# Minibinder substitutions against a Butyricimonas metallohydrolase

The target is a D-Ala-D-Ala carboxypeptidase family metallohydrolase from Butyricimonas, possibly a single domain of it. Its site spans helices and neighboring loops, mixing hydrophobic side chains, charged groups and exposed backbone.

Target sequence: MRLSNNFKLEEFERSNTAGQLGIDNTAPREAIDNLSRLCTLLLQPLRDYYKTKIFINSGYRSPDLNTRIGGTPNSQHLRGQAADIRFTGMDTLPDVLKKYGVSFDQLIIYPTFVHLSYVSVKENRKQIIYK

Starting minibinder, 67 residues: MTELFEELLSEASPAYLYQFYKRAYKQVMKHPDLLSESIEEDAKFYEAFLEYLKKNYPEEVKDYKYQ

Computed backbone of the complex, before any changes:
Amino acid sequence: MRLSNNFKLEEFERSNTAGQLGIDNTAPREAIDNLSRLCTLLLQPLRDYYKTKIFINSGYRSPDLNTRIGGTPNSQHLRGQAADIRFTGMDTLPDVLKKYGVSFDQLIIYPTFVHLSYVSVKENRKQIIYK
Amino acid sequence: MTELFEELLSEASPAYLYQFYKRAYKQVMKHPDLLSESIEEDAKFYEAFLEYLKKNYPEEVKDYKYQ
Repeated sequence: MRLSNNFKLEEFERSNTAGQLGIDNTAPREAIDNLSRLCTLLLQPLRDYYKTKIFINSGYRSPDLNTRIGGTPNSQHLRGQAADIRFTGMDTLPDVLKKYGVSFDQLIIYPTFVHLSYVSVKENRKQIIYK
Repeated sequence: MTELFEELLSEASPAYLYQFYKRAYKQVMKHPDLLSESIEEDAKFYEAFLEYLKKNYPEEVKDYKYQ
């Protein structure tokens, strides 16, 4: 199922851990709707801006998967509102988000990837957190 | 809605805001048959904001990419 020009639902459902443990990580309709917002209004515009592939390390997490990997009970991944991503040039992402007044909820900077989330234009917090 | 426009304009220039929000709205318009109810409210906001920018900052948002 295609969510935007460069993003398919399967990329957000893919988990090596789920496969190894026999966990069904199929996104429900509500998570698909949230992933569609994240892709259309945030990830795809950023992909077009950077002109490079954005790799999805982790997207939707079912409750069972989230528990098994030690995720928090209120993780945005449980609702399809977030993705852990990596791409060439992501070190500039905090500056780009500020420069263009981009609507996003959280950007969490990890050493090798970033967590990026979208809720809605009215609810997005525009938080940048360094781990 | 007007308060959120003012907040965005306090954070970034009209030219930069227009460039990003136009990119995002363009994605919405590429696939109108895939729009969910969850996207519709944000799409209406983006459309209104782009029109607001064109009306109030015409020289700063002039689209020279499509000559």

All structures and binding effects here, however reasonable they look, are computed rather than measured.

## Binder helices 1 and 2 and their adjoining loops

Against the starting design, E11Q with Y16N wins on predicted binding. Binder Gln11 replaces a salt bridge to target Lys126 with a hydrogen bond. In helix 2, Asn16 keeps the tyrosine's contacts with target Lys99 and Tyr100 and adds a hydrogen bond to the Lys99 backbone. A short amide plausibly suits that exposed backbone, though either substitution could be responsible. This mutant becomes the baseline.

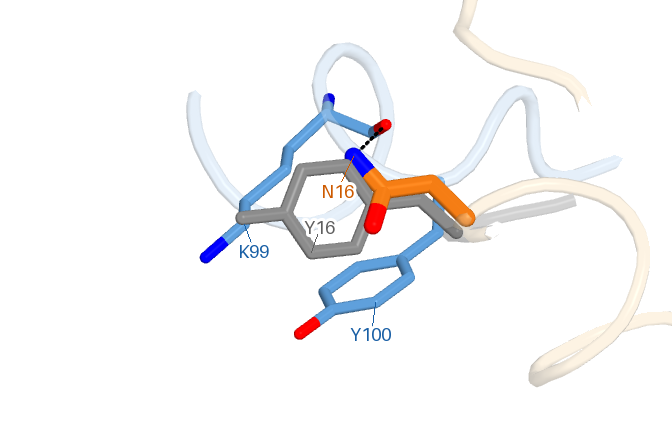
Y16N beside target Lys99 and Tyr100, with the old side chain gray, the new one orange and target residues blue. These views use one predicted model apiece and draw its polar contacts as dashes; the text follows the consensus of the predictions, so the two can differ.

Placed in the baseline, Y21N with L34R shifts predicted binding unfavorably. Binder Tyr21 hydrogen-bonds to the backbone of target Gly101, which Asn21 seems too short to reach. In the binder's loop, Leu34 rests against target Arg2 and Leu3, whereas Arg34 only grazes Arg2, perhaps through charge repulsion. Neither is kept.

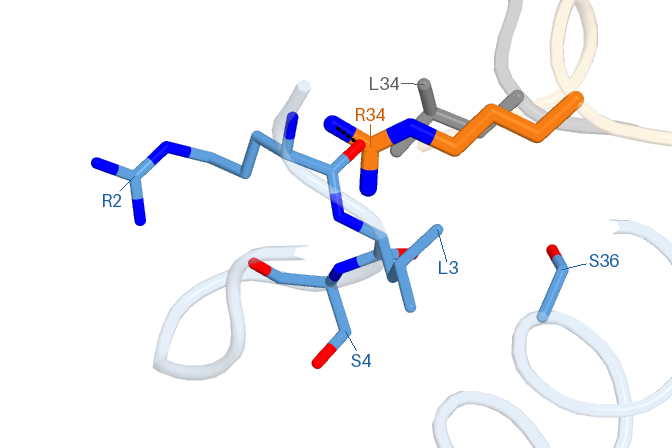
L34R with target Arg2, Leu3, Ser4 and Ser36.

Given A12F, Q19M and V28T, the binder is predicted to bind worse. Binder Ala12 sits against target Tyr100, while the larger Phe12 meets target Lys98 and Gly101 instead. Met19 retains contact with target Tyr100, and Thr28 settles against target Thr40. Hydrogen bonds to target Lys126 and Asp48 disappear, as does binder Leu17's contact with Gly101. Bulk in the loop may displace its neighbors. The baseline stands.

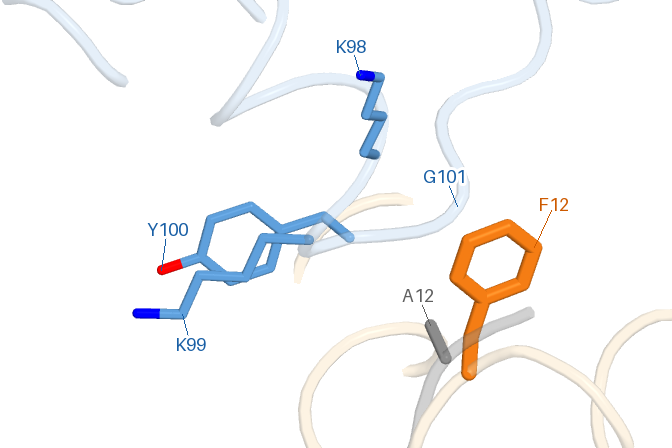
A12F with target Lys98, Lys99, Tyr100 and Gly101.

## Contacts around target Leu41, Gly101 and Val121

Together, A24G, E37K and I39L make predicted binding about the same. In helix 3, Ile39 contacts target Ser36 and Arg37, while Leu39 reaches Arg37, Thr40 and Leu41. Binder position 24 stays in marginal contact, and position 37 has no stable partner. Binder Gln27 and His31 gain contacts, but hydrogen bonds to target Asp48 and Tyr118 vanish. Gains and losses may cancel, and nothing is carried forward.

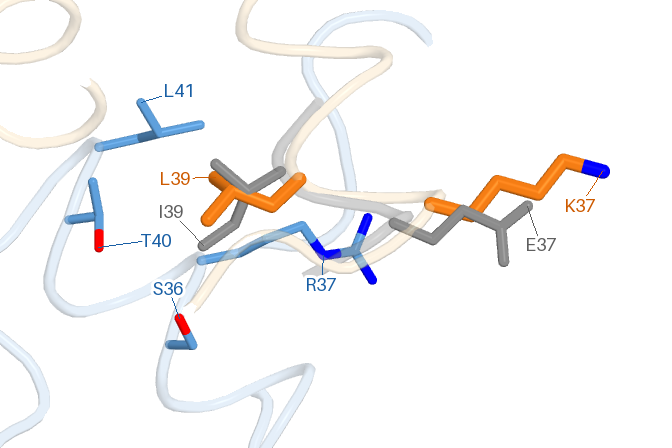
I39L and E37K with target Ser36, Arg37, Thr40 and Leu41.

Predicted affinity for L4F with L17I is severely compromised. In helix 1, Phe4 keeps leucine's contact with target Val121 but loses Lys122. Binder Leu17 lies against target Gly101, which Ile17 only skims. Glycine lets a side chain approach the backbone closely, and isoleucine's earlier branching may spoil that fit. New contacts elsewhere, including a salt bridge from binder Asp42 to target Arg37, do not rescue the mutant, which is dropped.

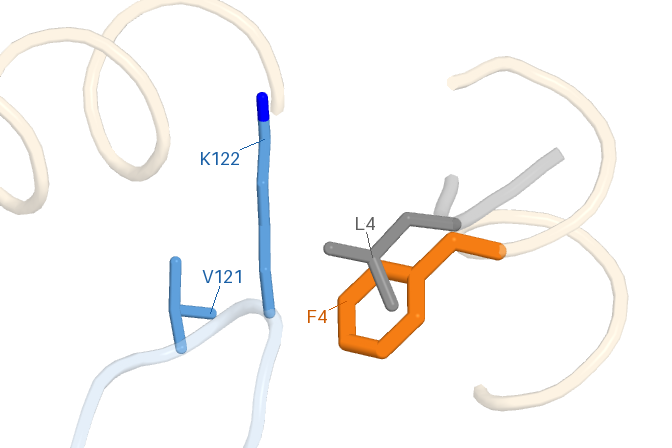
L4F with target Val121 and Lys122.

With L4P and L17I, computed affinity falls sharply. Binder Pro4 loses touch with target Val121 and Lys122 and may distort helix 1, while Ile17 again only brushes target Tyr100 and Gly101. Two large losses sharing L17I cast suspicion on it, although neither isolates it. The baseline is unchanged.

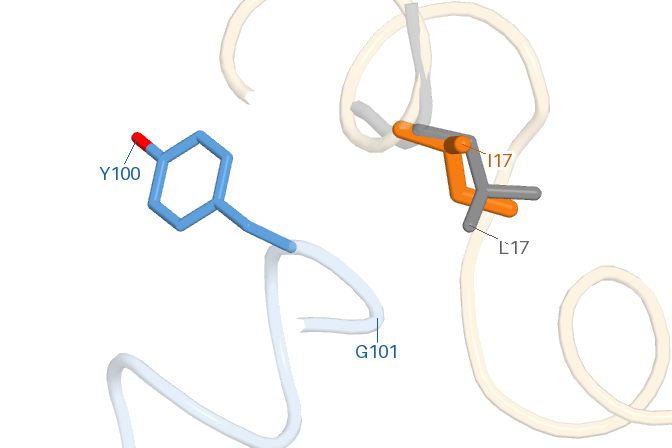
L17I with target Tyr100 and Gly101.

Against the baseline, A12Y with F20E loses on predicted binding. Binder Phe20 covers hydrophobic target Pro45 and Val102. Glu20 trades Pro45 for Tyr100 and brings a charge against Val102, probably at a cost in lost hydration. Binder Tyr12 shifts to target Lys98 and Gly101 as Phe12 did, and the hydrogen bond to target Lys126 again disappears. Both substitutions are discarded.

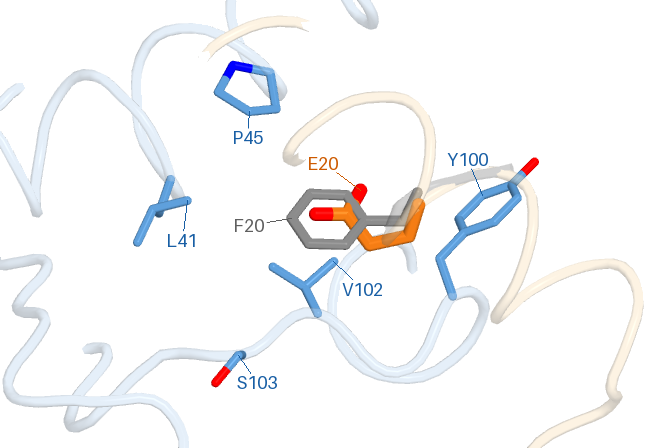
F20E with target Leu41, Pro45, Tyr100, Val102 and Ser103.

Introducing L8D, Y21I and D42P shifts modelled binding very unfavorably. The mutant cannot be placed reliably, so only the old contacts offer clues. Binder Asp42 hydrogen-bonds to target Tyr118 and the Val121 backbone; proline cannot do so and may kink helix 3. Ile21 lacks the hydroxyl suited to bonding with target Gly101, while binder Leu8 has little contact to lose. None is retained.

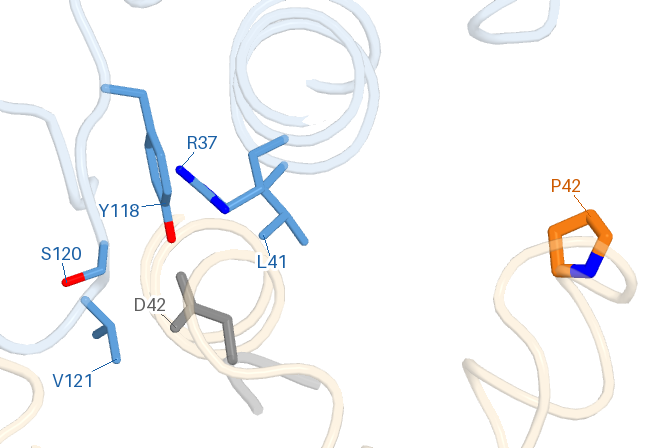
D42P, laid onto the earlier design's pose, with target Arg37, Leu41, Tyr118, Ser120 and Val121.

If the binder receives Q11K, A12G and N16Y, it is expected to bind far worse. No dependable bound arrangement emerges. Lys11 would put a positive charge beside target Lys126, Gly12 removes the methyl group facing target Tyr100, and Tyr16 presumably gives up the bond to target Lys99. The starting design accommodates Tyr16, so that reversion alone seems an insufficient explanation. The baseline holds.

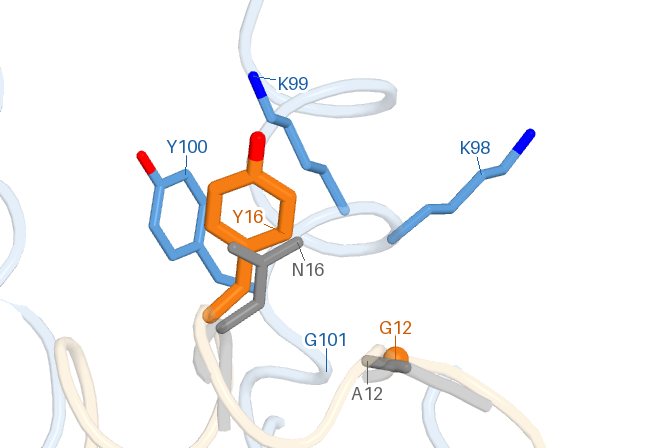
N16Y and A12G with target Lys98, Lys99, Tyr100 and Gly101.

## Binder helix 3 and the preceding loop

L8K with F45V makes no appreciable difference to predicted binding. Binder Leu8 only grazes target Gly101 and Lys126, and Lys8 brings a like charge near the latter. Val45 preserves phenylalanine's contact with target Val121, suggesting that a smaller hydrophobic group can serve there. The mutant is not adopted.

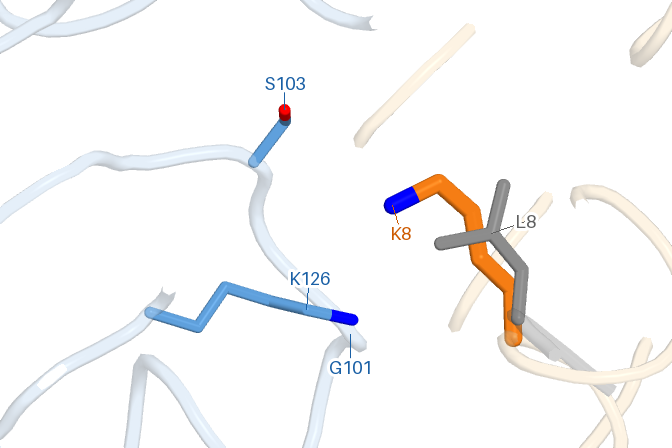
L8K with target Gly101, Ser103 and Lys126.

Expected affinity for I39L with E47K is improved. Binder Leu39 again exchanges target Ser36 for Thr40 and Leu41 while keeping Arg37, and binder Ala24 now meets Leu41 too. Binder Tyr46 loses its hydrogen bond to target Tyr118, and position 47 has no lasting contact either way. Better hydrophobic coverage is a plausible cause. The earlier tie involving Leu39 suggests that its companions there, perhaps helix-loosening Gly24, offset the gain, or that Lys47 helps indirectly here. Both substitutions enter the baseline.

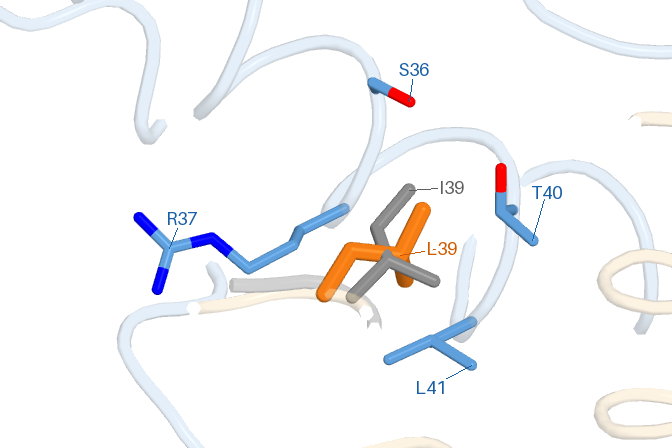
I39L with target Ser36, Arg37, Thr40 and Leu41.

With E6K, K30A and L34N, predicted affinity rises. Binder Asn34 replaces leucine's packing against target Arg2 and Leu3 with hydrogen bonds to their backbone, another pairing of a short amide with an exposed loop. Ala30 comes just within reach of target Asn5, and position 6 stays out of contact. Binder Gln27 loses its bond to target Asp48 but meets Ser4 and Asn5, while binder His31 bonds to Asn5. A closer hold on the target's N-terminus may explain the gain. All three are carried forward.

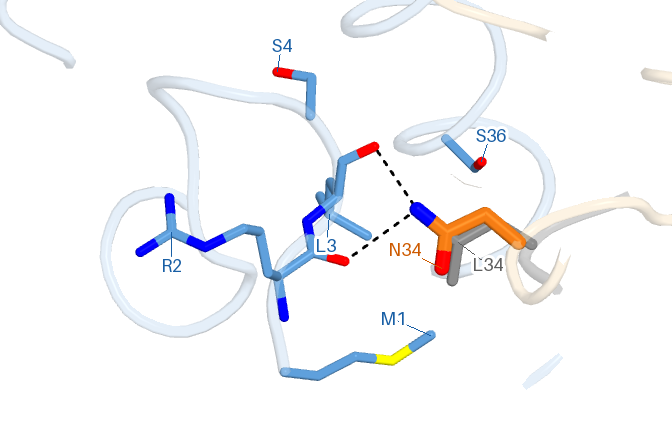
L34N with target Met1, Arg2, Leu3, Ser4 and Ser36.

## The rim and center of the interface

Against this baseline, L4E with E37K roughly ties on predicted binding. Binder Glu4 gives up target Val121 and keeps only a glancing contact with Lys122, while position 37 remains unengaged. Leu4's packing thus looks dispensable, strengthening the inference that L17I drives the earlier losses. Neither substitution is kept.

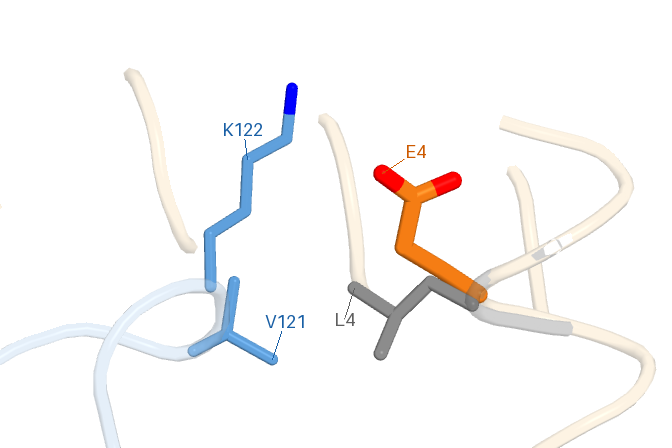
L4E with target Val121 and Lys122.

Placed in the baseline, F20M, R23N and D42W shift computed binding strongly for the worse. There is no trustworthy complex to inspect. In the baseline, binder Phe20 covers target Pro45, Leu46 and Val102, and binder Arg23 lies along target Pro45 and Tyr49. Flexible methionine and short asparagine may cover this patch poorly, while tryptophan probably crowds the space where binder Asp42 bonds to target Tyr118 and Val121. The mutant is rejected.

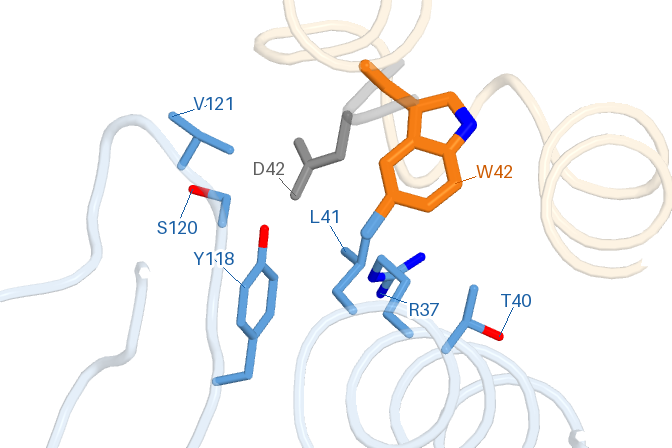
D42W with target Arg37, Thr40, Leu41, Tyr118, Ser120 and Val121.

Given D33E and K54E, the binder is predicted to bind better. Neither loop position 33 nor helix 3 position 54 holds a target contact before or after, so the contacts do not explain this result. Both substitutions join the baseline.

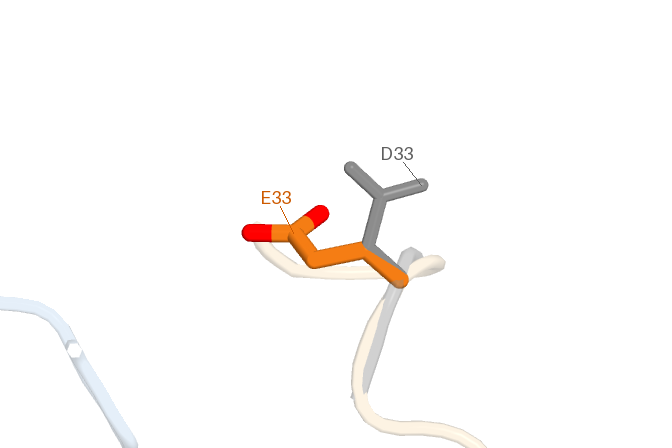
D33E, with no target residue close enough to draw.

N16W with Q27L makes predicted binding much weaker, and the mutant finds no convincing placement. Binder Asn16 and Gln27 hydrogen-bond to the backbone of target Lys99 and Asn5, respectively. Replacing both amides with hydrophobic groups plausibly releases two separate anchors, though their shares cannot be separated. Neither substitution is adopted.

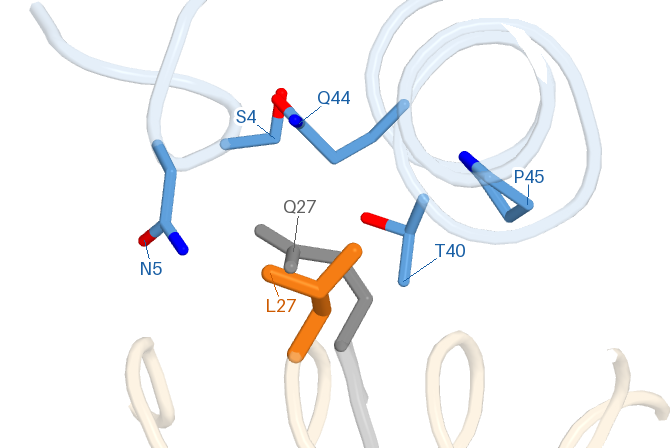
Q27L with target Ser4, Asn5, Thr40, Gln44 and Pro45.

## The whole interface

The best design carries E6K, E11Q, Y16N, K30A, D33E, L34N, I39L, E47K and K54E. It is predicted to bind far better than the start, with a confidently modelled interface.

Final sequence: MTELFKELLSQASPANLYQFYKRAYKQVMAHPENLSESLEEDAKFYKAFLEYLEKNYPEEVKDYKYQ

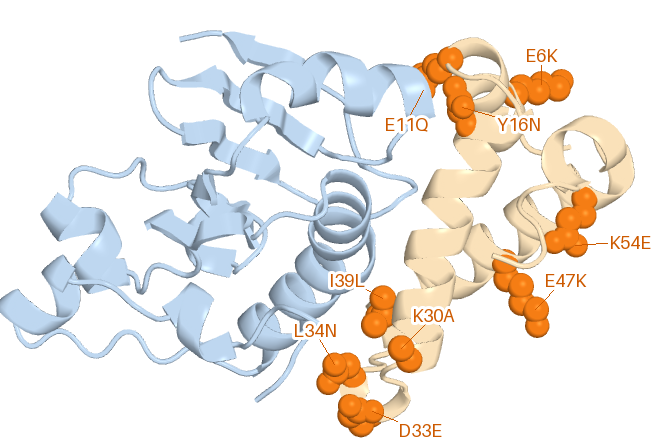
The final complex, with the target pale blue, the binder pale orange and side chains that differ from the start as orange spheres.

The predictions favor a hydrophobic center: binder Phe20 over target Pro45, Leu46 and Val102, Leu17 against target Gly101, and Leu39 against target Thr40 and Leu41. Around it, they favor polar side chains that bond to target backbone: binder Asn16 to Lys99, Tyr21 to Gly101 and Ser103, Gln27 to Asn5, Asn34 to Arg2 and Leu3, and Asp42 to Val121, with a further bond to target Tyr118. Neutral Gln11 suits target Lys126, and small Ala12 suits target Tyr100. Binder positions 4, 8, 37 and 45 appear more tolerant.

Because the substitutions come in groups, individual preferences remain inferences. With that caution, the predictions favor avoiding aromatic bulk at binder position 12, isoleucine at 17, charge at 20, arginine at 34, proline within the helices, and replacements that remove hydrogen bonds to the target's backbone.